Minibinder replacements against an Hpt protein from Hyphomicrobiaceae

The starting design is an 84-residue minibinder that lays two helices across a mostly helical face of its target, an Hpt protein from Hyphomicrobiaceae (the sequence may cover just one domain). All structures and binding outcomes here are computed, not measured.

Target: MHRAPSSTIGPEAVPAFVEADAKLSDPVDFQHLRRYTFGDQALEKEILSLFLGQLPETIATLRSATSQKDWKVAAHTLKGSCRAVGAFRLGDIAQAAERLDFAAESEACADAILSIESGAAEAGAFIRDTYQIA

Starting design: MTEEERIELGKKIISFMKKVFSDYGDEHKKFARELAEGEEDYKEILYDDPSVVLNILLEAAIRHGVPQELIDEFKELVADFVNN

Predicted complex (target, then binder):
Amino acid sequence: MHRAPSSTIGPEAVPAFVEADAKLSDPVDFQHLRRYTFGDQALEKEILSLFLGQLPETIATLRSATSQKDWKVAAHTLKGSCRAVGAFRLGDIAQAAERLDFAAESEACADAILSIESGAAEAGAFIRDTYQIA
Amino acid sequence: MTEEERIELGKKIISFMKKVFSDYGDEHKKFARELAEGEEDYKEILYDDPSVVLNILLEAAIRHGVPQELIDEFKELVADFVNN
């Protein structure tokens, strides 16, 4: 049974997800993460806080890559962590980056870093707003 | 936290990692094998590049005082993934 967001009578009774708003447009699918955490919101917040804390380091690793191997490892690591927490939009961007030829496609690699930065900022804002993380 | 709550947290963390390995483990192993075609030992790639989630979950378990038996079970789960 689907329930519209207009059922928000009590200020403390905000549902963990709003089905009408949880389409592919969201940068993070918290329903995915919630299935893995069995609804333990403290565990969800811990996981998401640590994920957010590691994004700048992963992006820096991509920027400093000097080989195909360095590039693929960094992109693959980002993809894996994104999928595990439900950040599927950023995960798809990371998968596209992972497939690039570092030596032959340097302009596409530079574009992929910009896309990853934009996707990370989008996912970060969404996570911080939802879980009230600084 | 009560001891019961710590045990429950540890079991949730183990279940979380099992789902990550079930959903994405085969892709991760394929990645490690493909990358190692120019390298000698793909198991180091598997160990060094588990998703960030592996390190996050272990850190959370230790921080919250999950009993050592469950920490050991988590570590065995990771080792089984790497060696199979």
């Amino acid at each position: 049974m689907h329930r519209a967001p207009s059922s928000t009578i009590g200020p403390e009774a905000v549902p963990a997800f709003v089905e009408a708003d949880a389409k592919l447009s969201d940068p993070v699918d918290f329903q995915h993460l919630r299935r893995y955490t069995f609804g333990d919101q403290a565990l969800e917040k811990e996981i998401l806080s640590l994920f957010l804390g590691q994004l700048p380091e992963t992006i820096a690793t991509l920027r400093s890559a000097t080989s195909q191997k360095d590039w693929k490892v960094a992109a693959h690591t980002l993809k894996g962590s994104c999928r595990a927490v439900g950040a599927f939009r950023l995960g798809d961007i990371a998968q596209a980056a992972e497939r690039l030829d570092f030596a032959a496609e340097s302009e596409a690699c530079a574009d992929a870093i910009l896309s990853i930065e934009s996707g990370a900022a989008e996912a970060g804002a969404f996570i911080r707003d939802t879980y009230q993380i600084a | 936290m009560t001891e019961e709550e710590r045990i429950e947290l540890g079991k949730k963390i183990i279940s979380f990692m099992k789902k990550v390995f079930s959903d994405y483990g085969d892709e991760h192993k394929k990645f490690a094998r493909e990358l190692a075609e120019g390298e000698e030992d793909y198991k180091e790639i598997l160990y060094d590049d588990p998703s960030v989630v592996l390190n996050i979950l272990l850190e959370a378990a230790i921080r919250h005082g999950v009993p050592q038996e469950l920490i050991d079970e988590f570590k065995e789960l990771v080792a089984d993934f790497v060696n199979n």

On binder helix 1, L9 and I13 lean on target L43, F16 sits among target L33, Y36, T37 and I47, and K19, V20 and D23 gather around target Y36. Further along, binder Y24, E27, H28, F31 and L35 follow the target stretch from R83 back to K69. On helix 2, binder D49 hydrogen bonds to target T77, while V52, V53, I56 and L57 cover a largely nonpolar patch that includes target I47, L50, F51 and A84. Salt bridges join binder K12 to target D40, binder E27 to target K79 and R83, and binder R63 to target E46.

Each mutant carries replacements in the binder and is built from, and compared with, the reference, meaning the best design so far.

Entry for F16I/R63L: relative to the reference, predicted binding deteriorates. The mutant cannot be placed reliably, so its contacts are unknown. It gives up both the aromatic ring that lies against target L33, Y36, T37 and I47 and the charge that pairs with target E46. This mutant alone cannot separate the two losses.

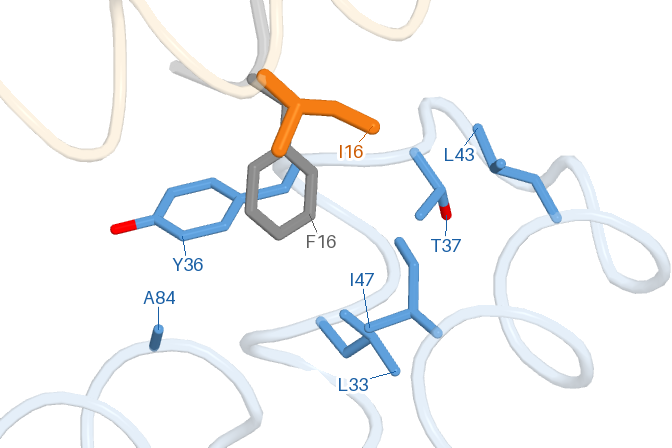
F16I among target L33, Y36, T37 and I47, with the old side chain gray, the new one orange and target residues blue. Only one of the repeated predictions is pictured each time, with dashes for its possible hydrogen bonds; only those that persist from model to model count as bonds in the text.

E59F vs. the reference in predicted binding: a large advantage to the reference. Binder E59 only grazes target L50, and with phenylalanine there the complex has no dependable arrangement. A rigid ring may be hard to accommodate, but so slight an original contact does not explain the size of the loss.

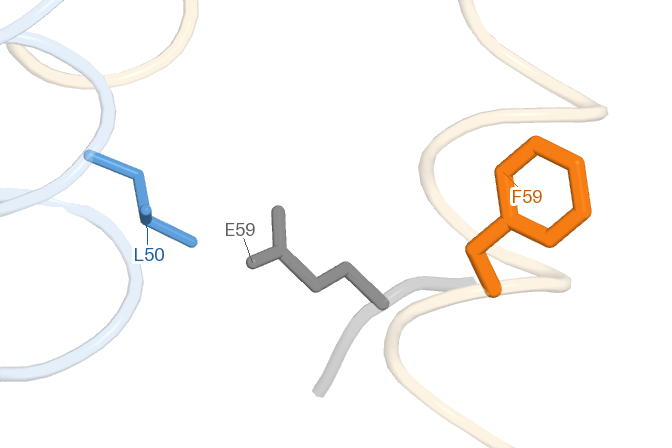
E59F beside target L50, overlaid on the reference pose.

The modelled interaction between the target and the A60I mutant benefits greatly. Alanine hardly reaches target E46, whereas isoleucine rests against L43, E46, I47 and L50. The larger, branched hydrocarbon probably fills space left open along this target helix. Elsewhere, binder K12 gains packing with target D40, and binder H64 gains a hydrogen bond to target E46. A60I is carried forward in the new reference.

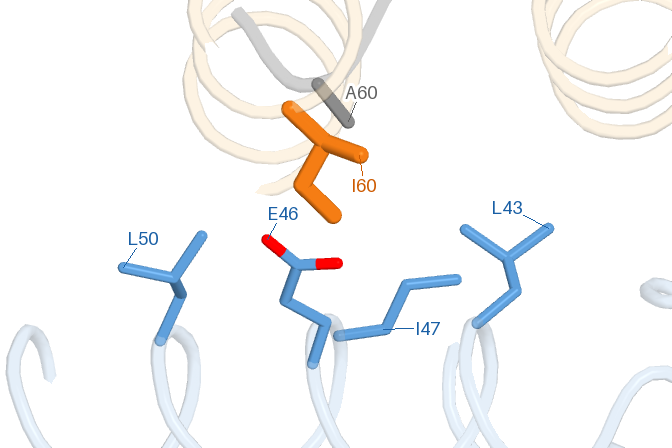
A60I with target L43, E46, I47 and L50.

Predicted binding strength for Y24R/F31V seems far lower than for the reference. Binder Y24 lies against target R83, and binder F31 spans target K72, V73 and H76; the mutant has no trustworthy placement. Arginine could be repelled by R83, and valine is probably too short to cover the same surface, so either could be responsible.

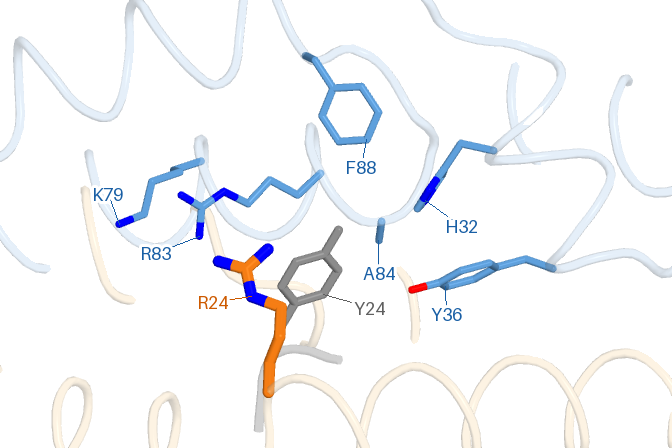
Y24R overlaid on the reference pose, near target Y36, K79, R83 and F88.

Binding is computed for H28R, which hurts it badly. The histidine hydrogen bonds to target H76, while the arginine finds no lasting partner. A compact ring seems to suit this spot better than a long cation, perhaps because the target helix already carries several positive charges.

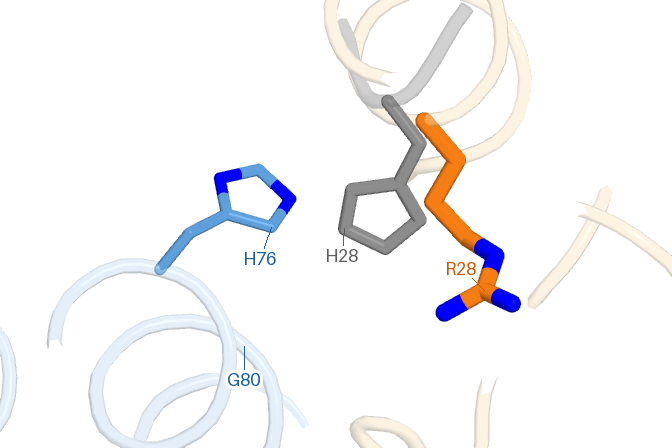
H28R with target H76 and G80.

Entry for E27Y/I60N: relative to the reference, predicted binding deteriorates sharply, and no reliable pose emerges. Tyrosine cannot reproduce the salt bridges from binder E27 to target K79 and R83. Asparagine puts a polar amide where binder I60 meets target L43, I47 and L50. Both look costly, though their shares are unknown.

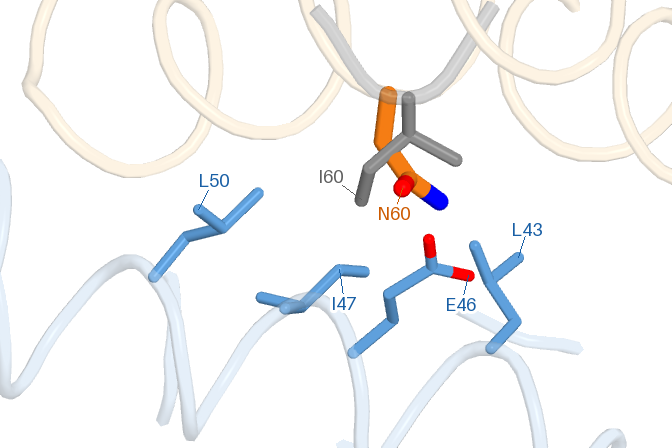
I60N overlaid on the reference pose, with target L43, E46, I47 and L50.

K19L/H64R vs. the reference in predicted binding: a tie. Leucine at binder position 19 keeps the contact with target Y36 but drops F38. At 64, a salt bridge to target E46 takes over from a hydrogen bond and packing. Binder L35 and S51 pick up target V73 and G80 respectively, while binder E27 comes near the like charge of target E98. Gains and losses may cancel, and neither replacement is kept.

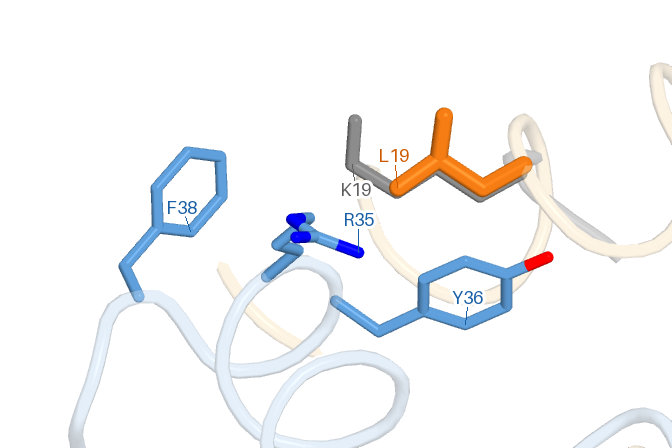
K19L with target R35, Y36 and F38.

The modelled interaction between the target and I45K/E59S suffers heavily. In the reference, binder I45 just brushes target K69 and binder E59 lies on target L50. The mutant's position is uncertain. A lysine facing K69 may be repelled, and serine may be too short to cover L50, but neither effect is isolated.

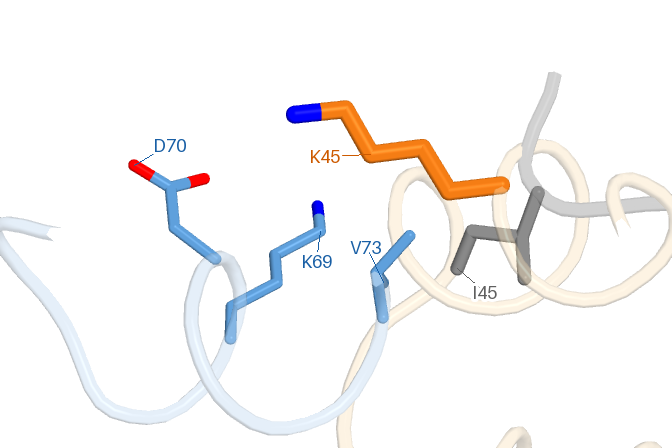
I45K with target K69, D70 and V73.

Predicted binding strength for H64Y seems much lower than for the reference. Tyrosine still hydrogen bonds to target E46, but the binder shifts, and on helix 1 its S15, F16 and V20 lose their respective contacts with target F38, T37 and Y36. The larger rigid ring may keep its local bond at the expense of the other helix's seating, a cost that flexible arginine seems to avoid.

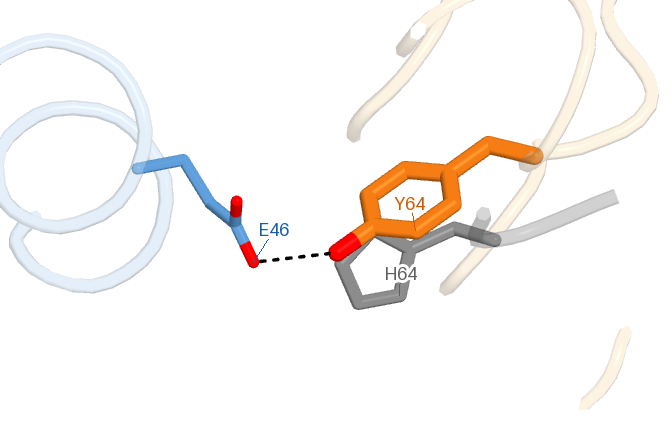
H64Y beside target E46.

Binding is computed for D23N, which hurts it severely. Binder D23 hydrogen bonds to target Y36, and with asparagine no convincing complex forms. The two side chains are nearly the same size, which suggests that the charge matters, perhaps because a carboxylate is the stronger hydrogen bond acceptor.

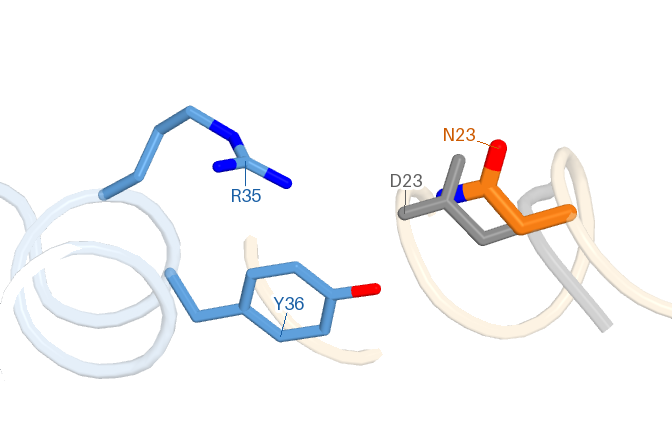
D23N overlaid on the reference pose, with target R35 and Y36.

Entry for Y24E/L57I: relative to the reference, predicted binding deteriorates steeply, leaving no pose firm enough to read. Glutamate might seem a natural partner for target R83, but it lacks the flat ring that binder Y24 lays against that residue. Isoleucine moves the side-chain branch where binder L57 meets target I47. Either change of shape could spoil the fit.

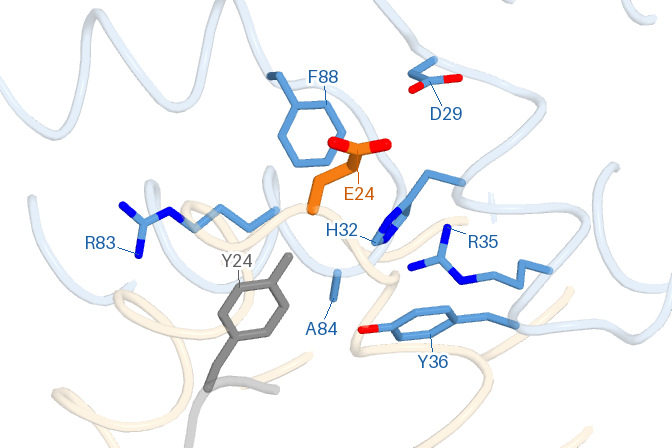
Y24E overlaid on the reference pose, near target H32, Y36, R83 and F88.

F16Y/Y24F vs. the reference in predicted binding: advantage to the reference. Binder Y16 keeps target L33, Y36 and I47 and adds a hydrogen bond to the backbone of A84, but loses T37. Binder F24 leaves target R83 for H76 and G80. Binder V20 also parts from target Y36, and binder E27 approaches the negative target E98. The new hydrogen bond apparently does not pay for these rearrangements.

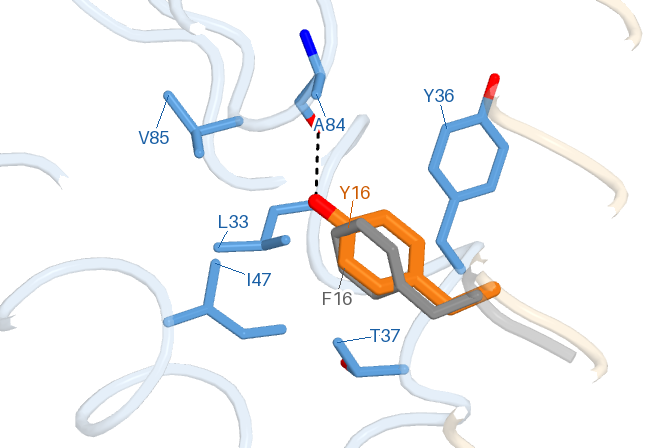
F16Y with target L33, Y36, T37, I47 and A84.

The modelled interaction between the target and L9Q/H64Y suffers greatly. Binder position 9 trades nonpolar contact with target L43 for a hydrogen bond to D40, and binder Y64 only skims target L43 and E46. Binder I13 gains L43, but K12, S15 and V20 lose their packing on the target. H64Y is already damaging alone, so L9Q offers no evident rescue, and its own effect is unclear.

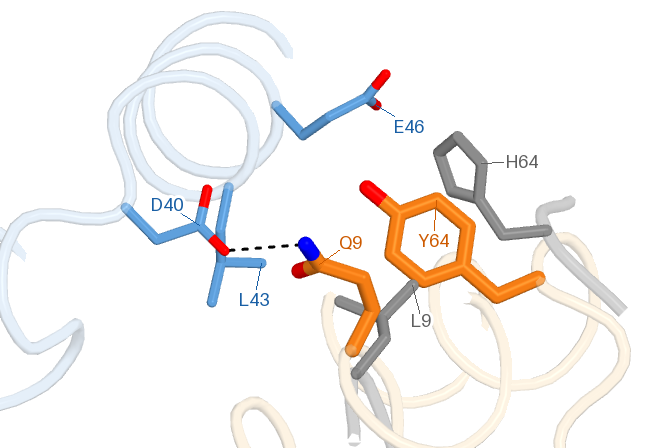
H64Y and L9Q with target D40, L43 and E46.

Predicted binding strength for D48Q/D49L seems higher than for the reference. Binder D48 has no stable partner, whereas Q48 reaches target V73. Binder D49, hydrogen bonded to target H76 in the current reference, becomes a leucine resting against that ring. Binder E27, F31 and I45 gain packing with target H76, E98 and K69 respectively. Uncharged side chains may be easier to bury here than two carboxylates, though the credit belongs to the pair. Both join A60I in the new reference.

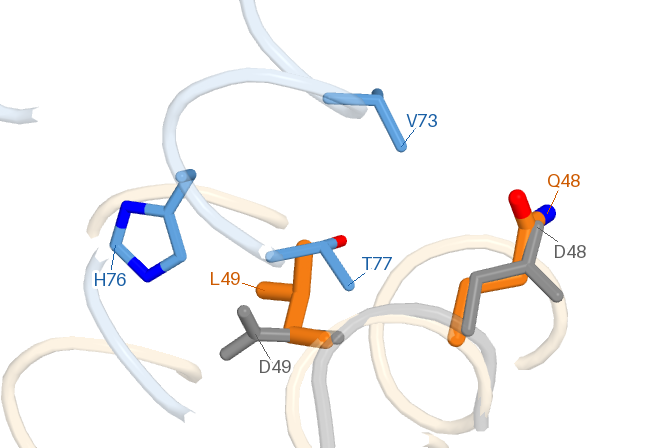
D49L and D48Q with target V73, H76 and T77.

Binding is computed for E59M/R63A, which neither helps nor hurts it. Methionine lies on target L50 as glutamate does, suggesting that a long, flexible side chain suffices. Alanine gives up the salt bridge to target E46, so that bridge looks dispensable, unless methionine compensates. This also makes F16I the likelier cause of the F16I/R63L loss. The reference stays.

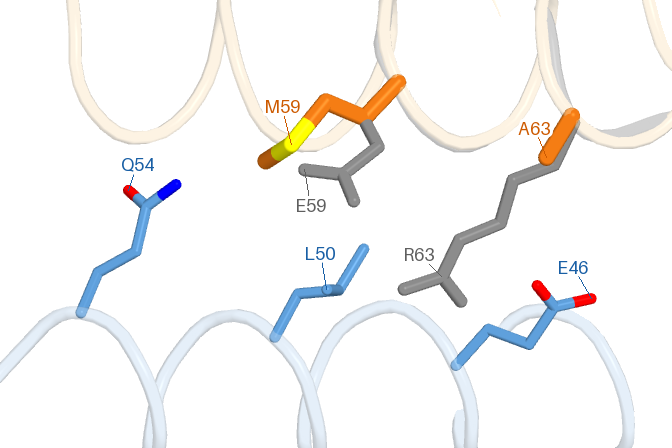
E59M and R63A with target E46, L50 and Q54.

Entry for I45Y: relative to the reference, predicted binding is essentially unchanged. The side chain's contact moves from target K69 to V73. Binder E37 takes over from D41 in the salt bridge to target K69, and binder L35 loses target K72. This edge seems to allow roughly equivalent arrangements, and the replacement is not kept.

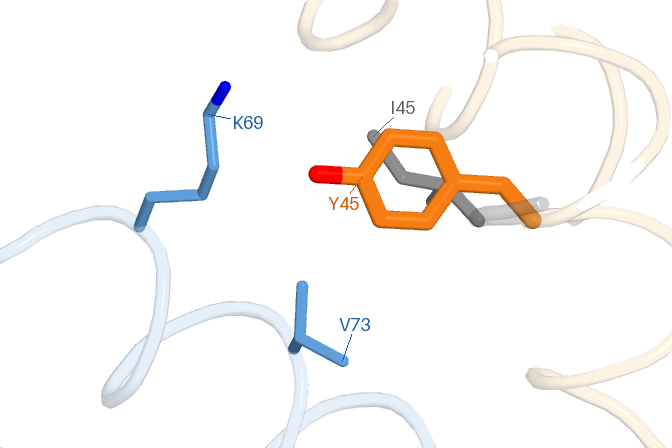
I45Y with target K69 and V73.

L35Q/E44K vs. the reference in predicted binding: about even. Binder Q35 keeps target K72 but not K69, which binder I45 also releases. Position 44 makes no sustained contact with either charge. Packing around target K69 appears to contribute little, and the reference stands.

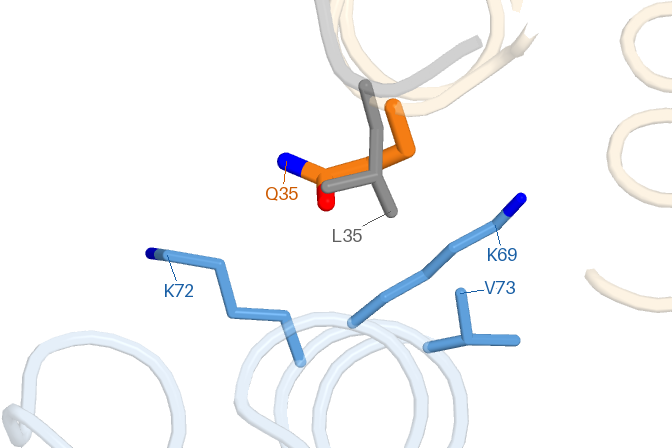
L35Q with target K69, K72 and V73.

The best design overall is A60I/D48Q/D49L. Its predicted binding is far better than that of the starting design, and its interface is modelled with confidence.

Final design: MTEEERIELGKKIISFMKKVFSDYGDEHKKFARELAEGEEDYKEILYQLPSVVLNILLEIAIRHGVPQELIDEFKELVADFVNN

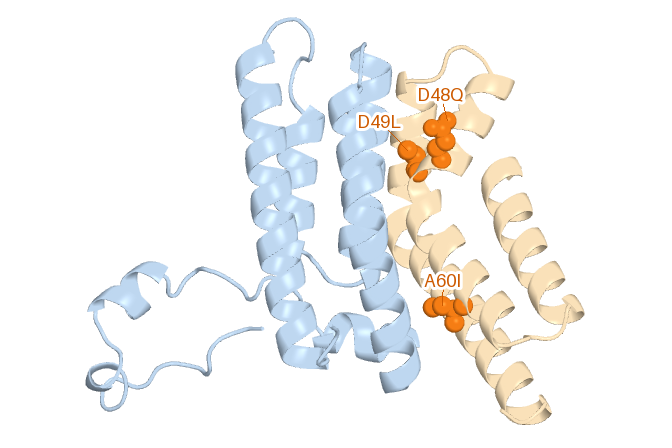
The whole final complex, with the target pale blue, the binder pale orange and the D48Q, D49L and A60I side chains as orange spheres.

For this target, the predictions favor nonpolar coverage of L43, I47 and L50. The clearest gain comes from isoleucine at binder position 60, alongside I56 and L57. Near target V73 and H76, they favor the uncharged binder pair Q48 and L49 over two aspartates.

On binder helix 1, they favor a carboxylate at 23 for target Y36 and histidine at 28 for target H76, each supported by a single replacement. Paired replacements suggest, less directly, keeping phenylalanine at 16 and 31 for broad packing, tyrosine at 24 against target R83, and glutamate at 27 for target K79 and R83.

The predictions leave more freedom at binder positions 19, 35, 44 and 63, and accept tyrosine at 45, methionine at 59 and arginine at 64 in the combinations tried. They disfavor phenylalanine at 59 and tyrosine at 64, and possibly lysine at 45 or a polar residue at 60. A hydrogen bond kept or added is not enough when helix 1 loses its packing around target Y36, so the favored designs keep both helices seated together.